# Editing a minibinder against a Flavobacterium transcriptional regulator

The surface that the binder covered on its target, a transcriptional regulator from Flavobacterium, was made of helices and adjoining loops, mostly from the N-terminal half of the sequence. It mixed aliphatic and aromatic side chains with serines and a few charged residues.

Target sequence, possibly a single domain of the protein: MSPLSHFYAKAATDDLNPSHMSLYLALFQTWSINRCQNPISIYRDDIMQLSKIASPATYHKCIKELHNKGYIKYQPSFNPFKSSQVDILIRKTK

Starting minibinder, 69 residues long: MSAFESDEELERELRRRLRGARDEEDALAIAASFLLERIMASAPSRAEALRISRIARRVVDRFLEERAQ

Co-folded model of the target and the binder:
């Protein structure tokens, strides 16, 4: 099953809202540009700009929910000068 | 307010962009950019976002199947 088919099938079941969808698609685009290789390195502000999420609180809620629902594996950095790591999950992990 | 693109219009435009794809990774990047543009540009309802995503999935899957044969 292609990565895009995986997303569609799961999103339809999970009742995702547009903010979750735009955040996932921003991460997916970053992954695709990285030649579809995990992990991708992200900075919050770059992803917020790409996904049009205006609030850091909304961003953190959405990215944690994507992690908890099995769309991504999110590994945040405690160092503000270092990127966080994200794996795009091609198949359901739970 | 804005006019919603029909299923046929969405499929035609994405197929047009995929003509430039050299491999699977290019096709996936093109599809991701296409979806992000549509979702951000129209701020669609959840149902509309799922419709656009379903159509993009169908076009990309068909494109990749044709290349695998």

Nothing was measured: the structures were computed, and each edit's effect was inferred from how a model rated the interface. Each step made one edit to the reference, meaning the best design up to that point.

## Step 1: D61H

D61H, in the binder's third helix, scored below the starting design and was dropped. It replaced a negative charge with a mostly neutral ring, but neither design was placed reliably on the target, so contacts could not explain the decline.

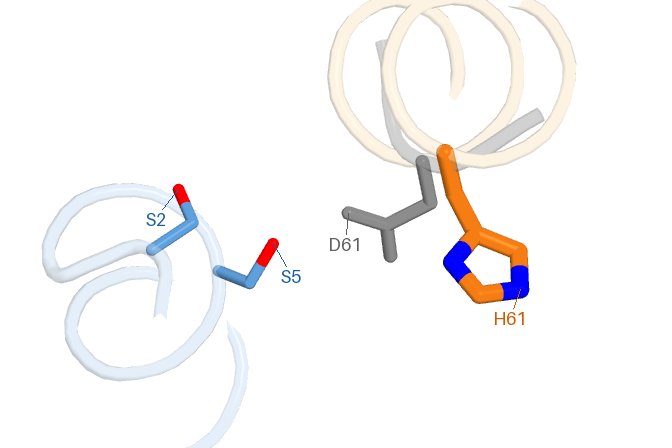
D61H near target Ser2 and Ser5, with the old side chain in gray, the new one in orange and target residues in blue. Here and below, any dashes link polar atoms that lie close in one sampled model; only those that persist from model to model count as bonds in the text.

## Step 2: A32V

A32V, in the second helix, was computed to be unfavorable and was not kept. Valine is bulkier than alanine and less suited to a helix. Either property may have mattered, although the binding geometry was uncertain both before and after.

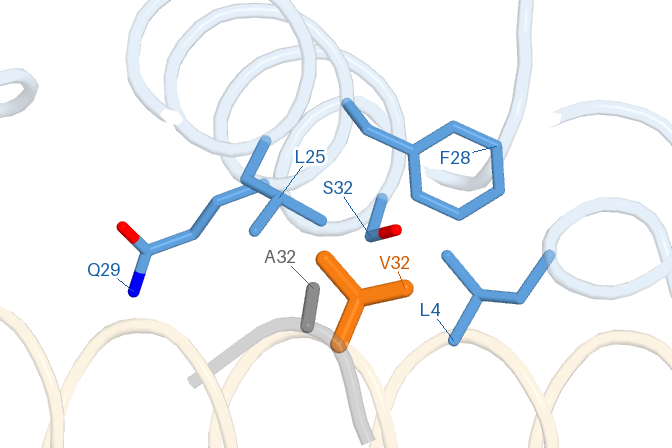
A32V with target Leu25, Phe28 and Gln29.

## Step 3: L28F

With L28F, in the second helix, predicted affinity stayed about the same. Exchanging one hydrophobic side chain for a larger, aromatic one left the binder's placement unresolved, and Leu28 was retained.

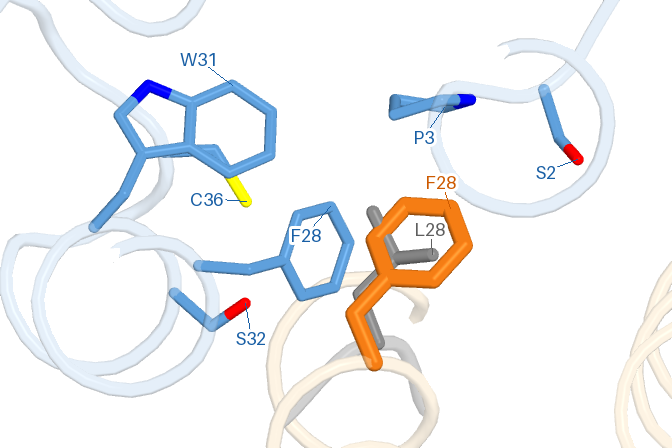
L28F with target Pro3, Phe28 and Trp31.

## Step 4: L50F

L50F, in the third helix, scored about level with the starting design, which remained the reference. The model again settled on no clear way of docking the binder, leaving no contacts to compare.

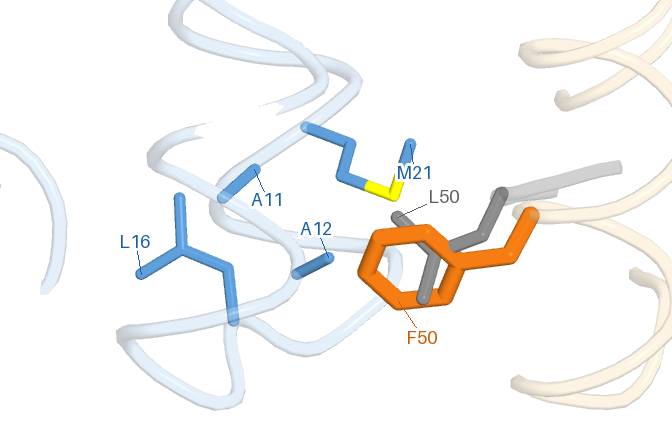
L50F with target Ala11, Ala12, Leu16 and Met21.

## Step 5: E25P

E25P, near the start of the second helix, made the design far more likely to bind, by the model, and was carried forward. The binder now had a well-defined position, with Pro25 resting against target Arg35 and Cys36.

Proline is often tolerated in a helix's first turn, where its missing amide hydrogen costs little. Its ring may have stiffened the helix start while offering the target a compact nonpolar surface. Glu25 had no dependable contacts for comparison, so removing its charge could also have contributed.

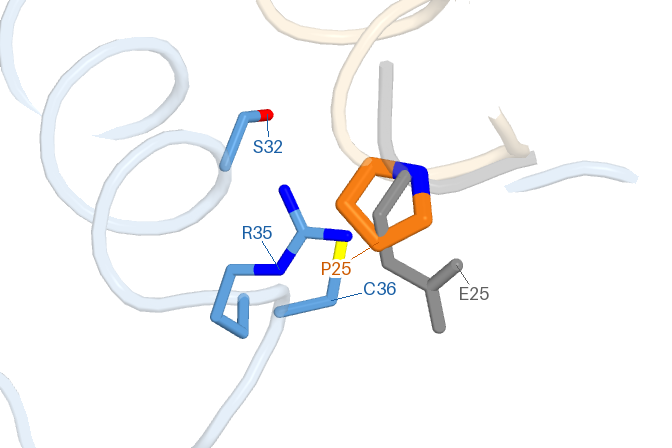
E25P with target Ser32, Arg35 and Cys36.

## Step 6: L50M

The modelled interface improved with L50M, in the third helix, and this design became the reference. The binder's Leu50 had touched target Ala11 and Ala12; Met50 kept both and also reached Tyr8 and Met21. A longer, unbranched side chain probably followed this nonpolar patch more closely. Phenylalanine had been tried only before the binder had a settled position, so the two replacements were not directly comparable.

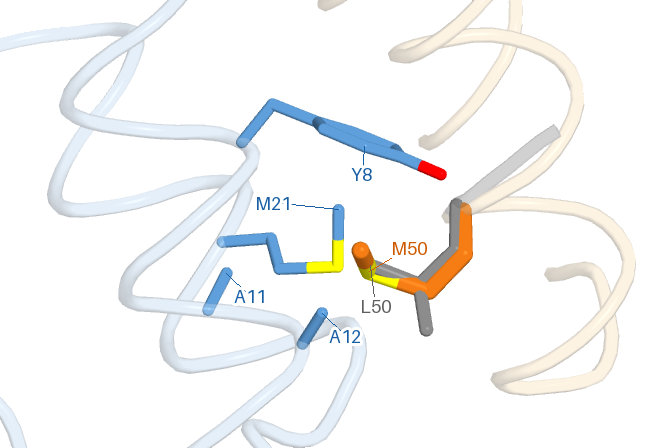
L50M with target Tyr8, Ala11, Ala12 and Met21.

## Step 7: R46W

Predicted affinity fell with R46W, early in the third helix, and the edit was discarded. Arg46 had formed a salt bridge with target Asp15, lain against Asp15 and Leu16, and hydrogen-bonded to the backbone of Ala11, Ala12 and Leu16. Trp46 instead lay across target Leu16, Asn17, Pro18 and Met21 without those polar bonds.

Other binder residues shifted too. Met50 lost target Ala11 and Ala12, and Arg54 lost Tyr8, while Met40 gained Ser22 and Ser53 gained packing and a hydrogen bond with Tyr8. The additions apparently did not make up for arginine's polar network.

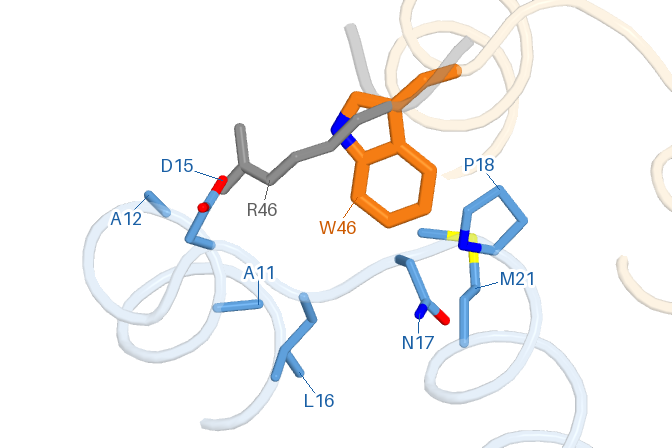
R46W with target Asp15, Leu16, Asn17, Pro18 and Met21.

## Step 8: R46L

R46L scored far below the reference, so Arg46 stayed. Leucine still touched target Asp15 and Leu16, but its side chain could supply neither the salt bridge nor the hydrogen bonds. Farther along the helix, binder Arg57 lost target Leu4 and Tyr8, and binder Val60 lost Leu4. Together, the two replacements suggested that hydrophobic contact could not stand in for the charged, hydrogen-donating tip of arginine.

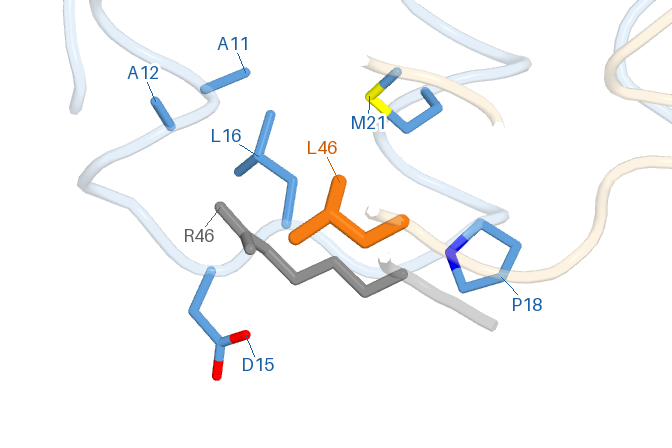
R46L with target Ala11, Ala12, Asp15 and Leu16.

## Step 9: S53L

Predicted affinity rose sharply with S53L, in the third helix, and the edit joined the reference. Ser53 had only grazed target Phe7, Tyr8 and Met21. Leu53 nestled against all three and Leu4, while binder Leu35 also gained contact with target Leu4. The small, polar serine had probably left a hydrophobic hollow underfilled, and leucine's greater preference for helices may have helped as well.

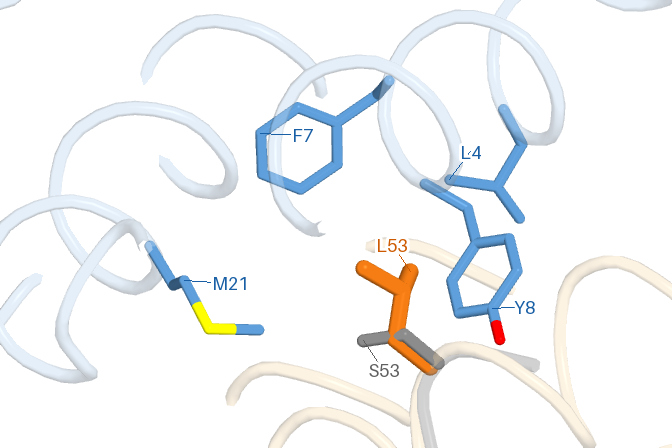
S53L with target Leu4, Phe7, Tyr8 and Met21.

## Step 10: P25Y

P25Y, in the second helix, was computed to be roughly neutral, and proline was retained. Tyrosine met the same target residues, Arg35 and Cys36, although binder Asp26 lost its salt bridge to Arg35 and binder Leu36 lost target Ala26. The tie suggested that the earlier gain here owed more to a ring for packing, or to removing glutamate, than to proline's rigidity.

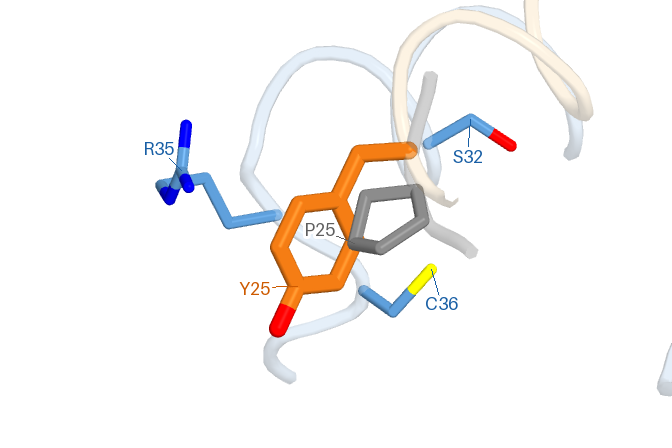
P25Y with target Ser32, Arg35 and Cys36.

## Step 11: L36F

The modelled interface deteriorated greatly with L36F, in the second helix, and the reference was unchanged. Leu36 had fitted against target Ser22, Leu25 and Ala26, whereas Phe36 lay against target Gln29 and Leu50.

Binder Leu28 moved from target Phe28 to Trp31 and Cys36, and binder Ala32 picked up Phe28. On the third helix, Arg46 lost its hydrogen bond to target Ala12, and Leu53 lost target Met21. The ring seemed too bulky for leucine's site, disturbing both helices.

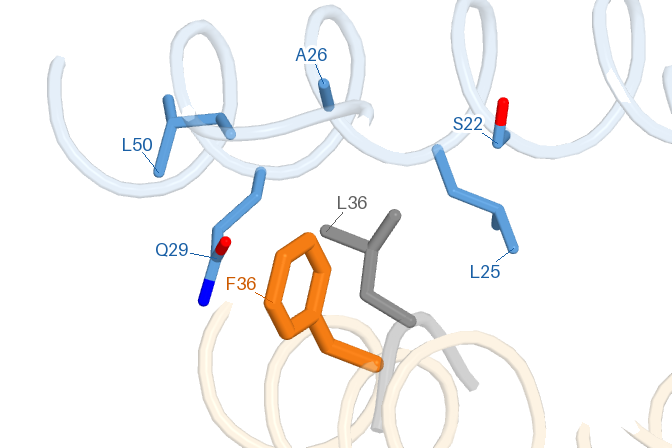
L36F with target Ser22, Leu25, Ala26, Gln29 and Leu50.

## Step 12: E24L

E24L, at the start of the second helix, left the design about as likely to bind, by the model, and was not adopted. Glu24 had just brushed target Pro3, and leucine found no consistent partner. The position was probably too peripheral for added hydrophobicity to matter.

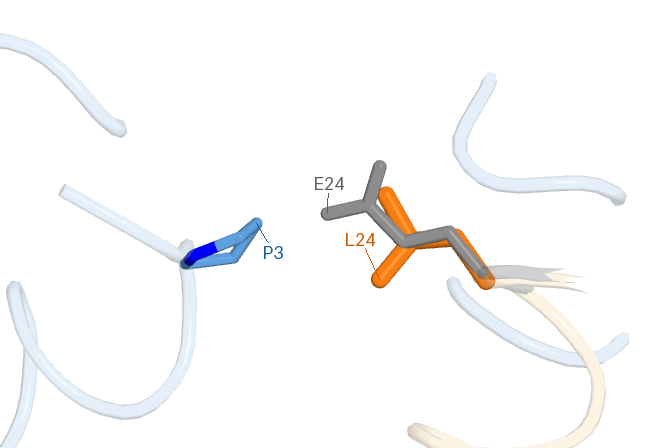
E24L with target Pro3.

## Step 13: R54Y

R54Y, in the third helix, scored on a par with the reference, and arginine remained. Both side chains leaned on target Tyr8, so the aromatic ring appeared to add little to the packing that arginine already supplied.

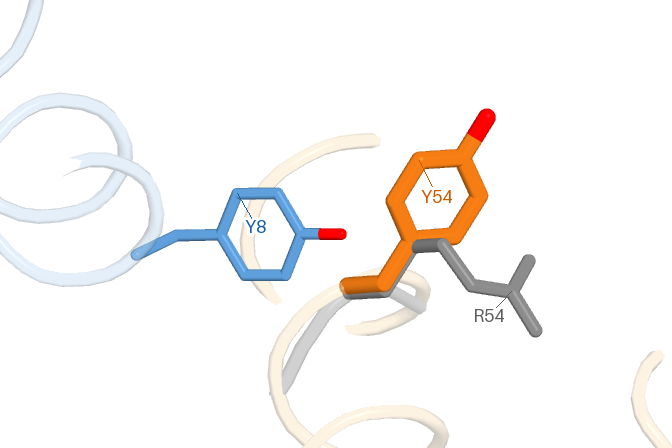
R54Y with target Tyr8.

## Step 14: D26H

Predicted affinity hardly moved with D26H, in the second helix, and the edit was set aside. The salt bridge from Asp26 to target Arg35 gave way to a glancing contact, and binder Arg46 lost its hydrogen bond to target Ala12. Neither bond seemed essential. Salt bridges at an interface's edge often contribute little because water competes for both charges.

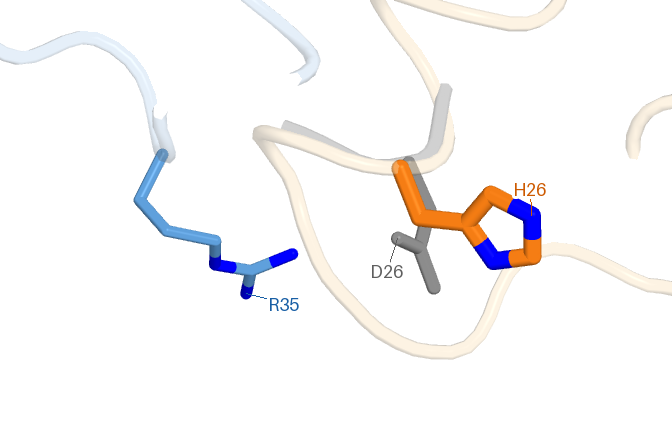
D26H with target Arg35.

## Step 15: A32L

A32L, in the middle of the second helix, was computed to be strongly unfavorable and was rejected. Ala32 had sat against target Gln29. Leucine added target Phe28, but binder Leu28 lost that same residue and binder Leu36 lost target Ser22. The larger side chain probably crowded a closely fitted spot, a reading consistent with the earlier, less interpretable decline with valine.

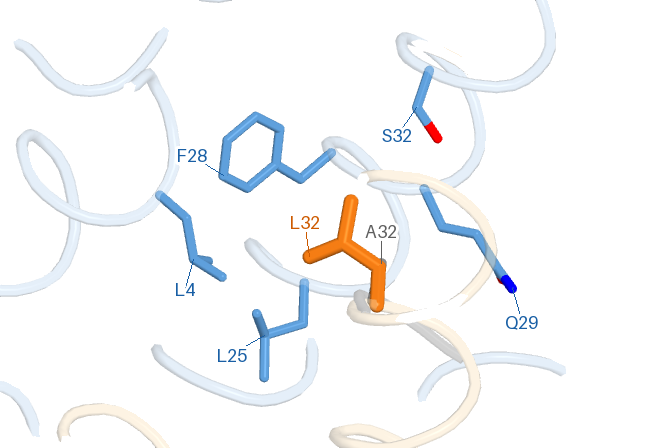
A32L with target Leu25, Phe28 and Gln29.

## Step 16: M40H

M40H, late in the second helix, scored above the reference and was carried forward. Histidine preserved methionine's packing against target Ser51 and Lys52 and added hydrogen bonds to Ser22 and the backbone of Ser51. Binder Leu36 lost target Ala26, evidently an affordable cost. Histidine can both donate and accept hydrogen bonds, which likely suited this polar corner.

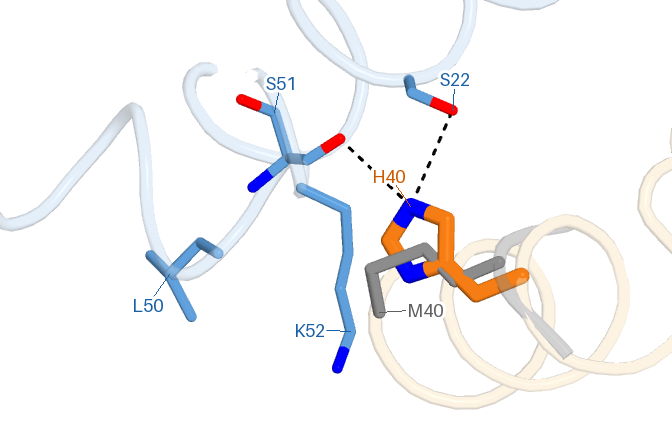
M40H with target Ser22, Ser51 and Lys52.

## Step 17: R57A

The modelled interface held about steady with R57A, in the third helix, and the reference kept arginine. Alanine still touched target Leu4 and Ser5 but no longer reached Tyr8, while binder Asp61 gained a hydrogen bond to the backbone of target Ser2. Either the long side chain mattered little or the new bond offset its loss.

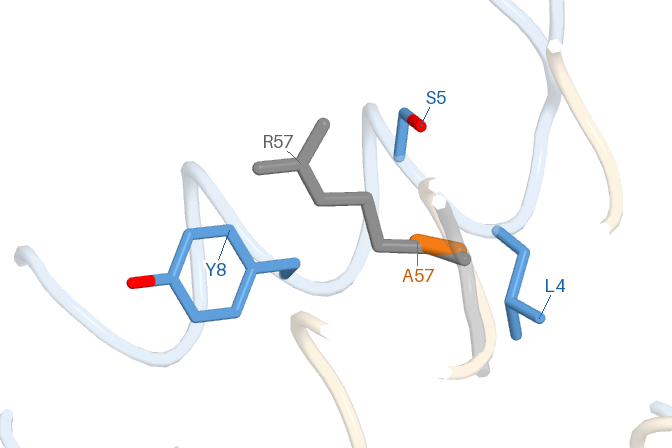
R57A with target Leu4, Ser5 and Tyr8.

## Step 18: P44A

P44A, in the loop between the second and third helices, made no clear difference to predicted affinity and was not kept. Both residues merely skimmed target Pro18, and the loop did not appear to depend on proline's stiffness.

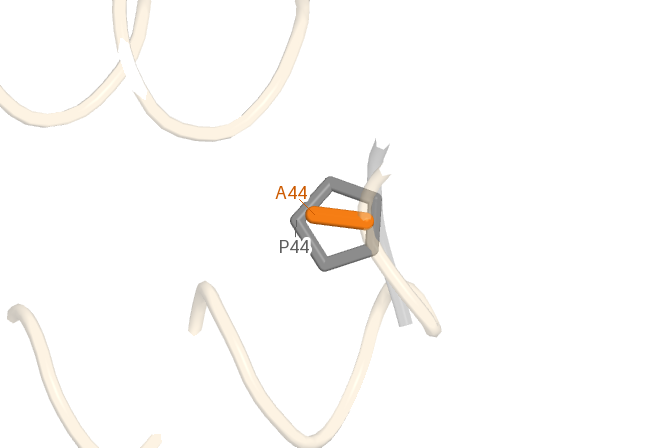
P44A, with no target residue near enough to be drawn.

## Step 19: S6T

S6T, in the binder's N-terminal loop, scored much like the reference, so serine stayed. Neither residue made lasting contact with the target, which fitted the neutral result.

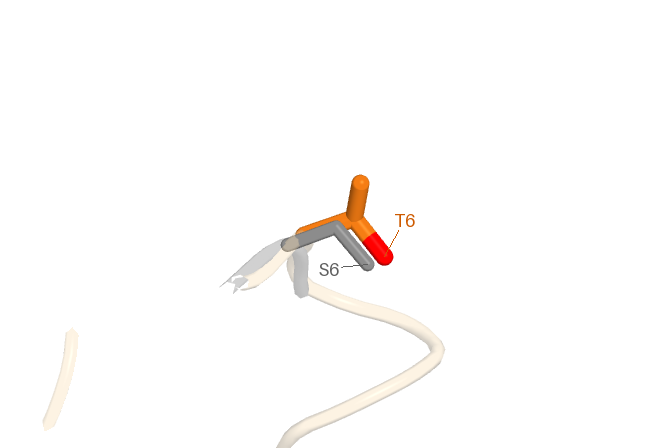
S6T, with no target residue close enough to appear.

## The resulting design

The best design overall was the reference from step 16, carrying E25P, M40H, L50M and S53L. It scored far above the starting design, and its interface was predicted with confidence.

Final sequence: MSAFESDEELERELRRRLRGARDEPDALAIAASFLLERIHASAPSRAEAMRILRIARRVVDRFLEERAQ

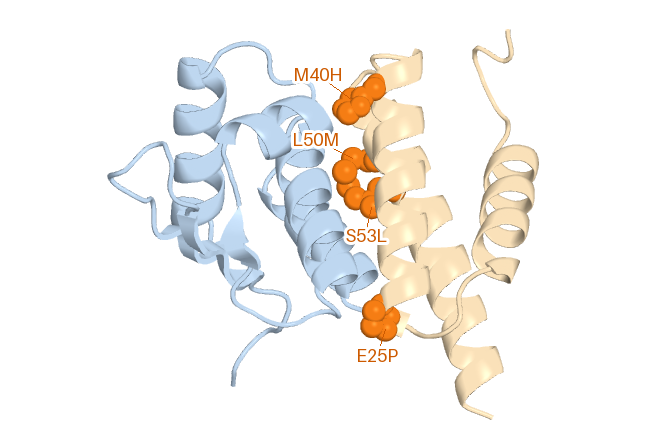
The whole final complex, with the target in pale blue, the binder in pale orange and side chains that differ from the start as orange spheres.

## What this target wanted from a binder

The predictions favored a hydrophobic center supplied by two binder helices. Leucine at 53 and methionine at 50 together covered target Leu4, Phe7, Tyr8, Ala11, Ala12 and Met21. Alongside them, the preferred fit was a small alanine at 32 against target Gln29 and leucine at 36 against target Ser22 and Leu25.

Around that center, the predictions favored arginine at binder position 46, bonding to target Asp15 and the nearby backbone, and histidine at 40, bonding to target Ser22 and the Ser51 backbone. At 25, facing target Arg35 and Cys36, proline was much preferred to glutamate, and tyrosine served about as well as proline.

The edits to avoid, by the model, were added bulk at binder positions 32 and 36 and hydrophobic replacements for Arg46. There was weaker support for keeping Asp61, which hydrogen-bonded to target Ser2 and Ser5 in the final complex but was tested only before the binder had a settled position. Binder positions 6, 24, 26, 44, 54 and 57 each tolerated the one substitution tried, with no predicted gain.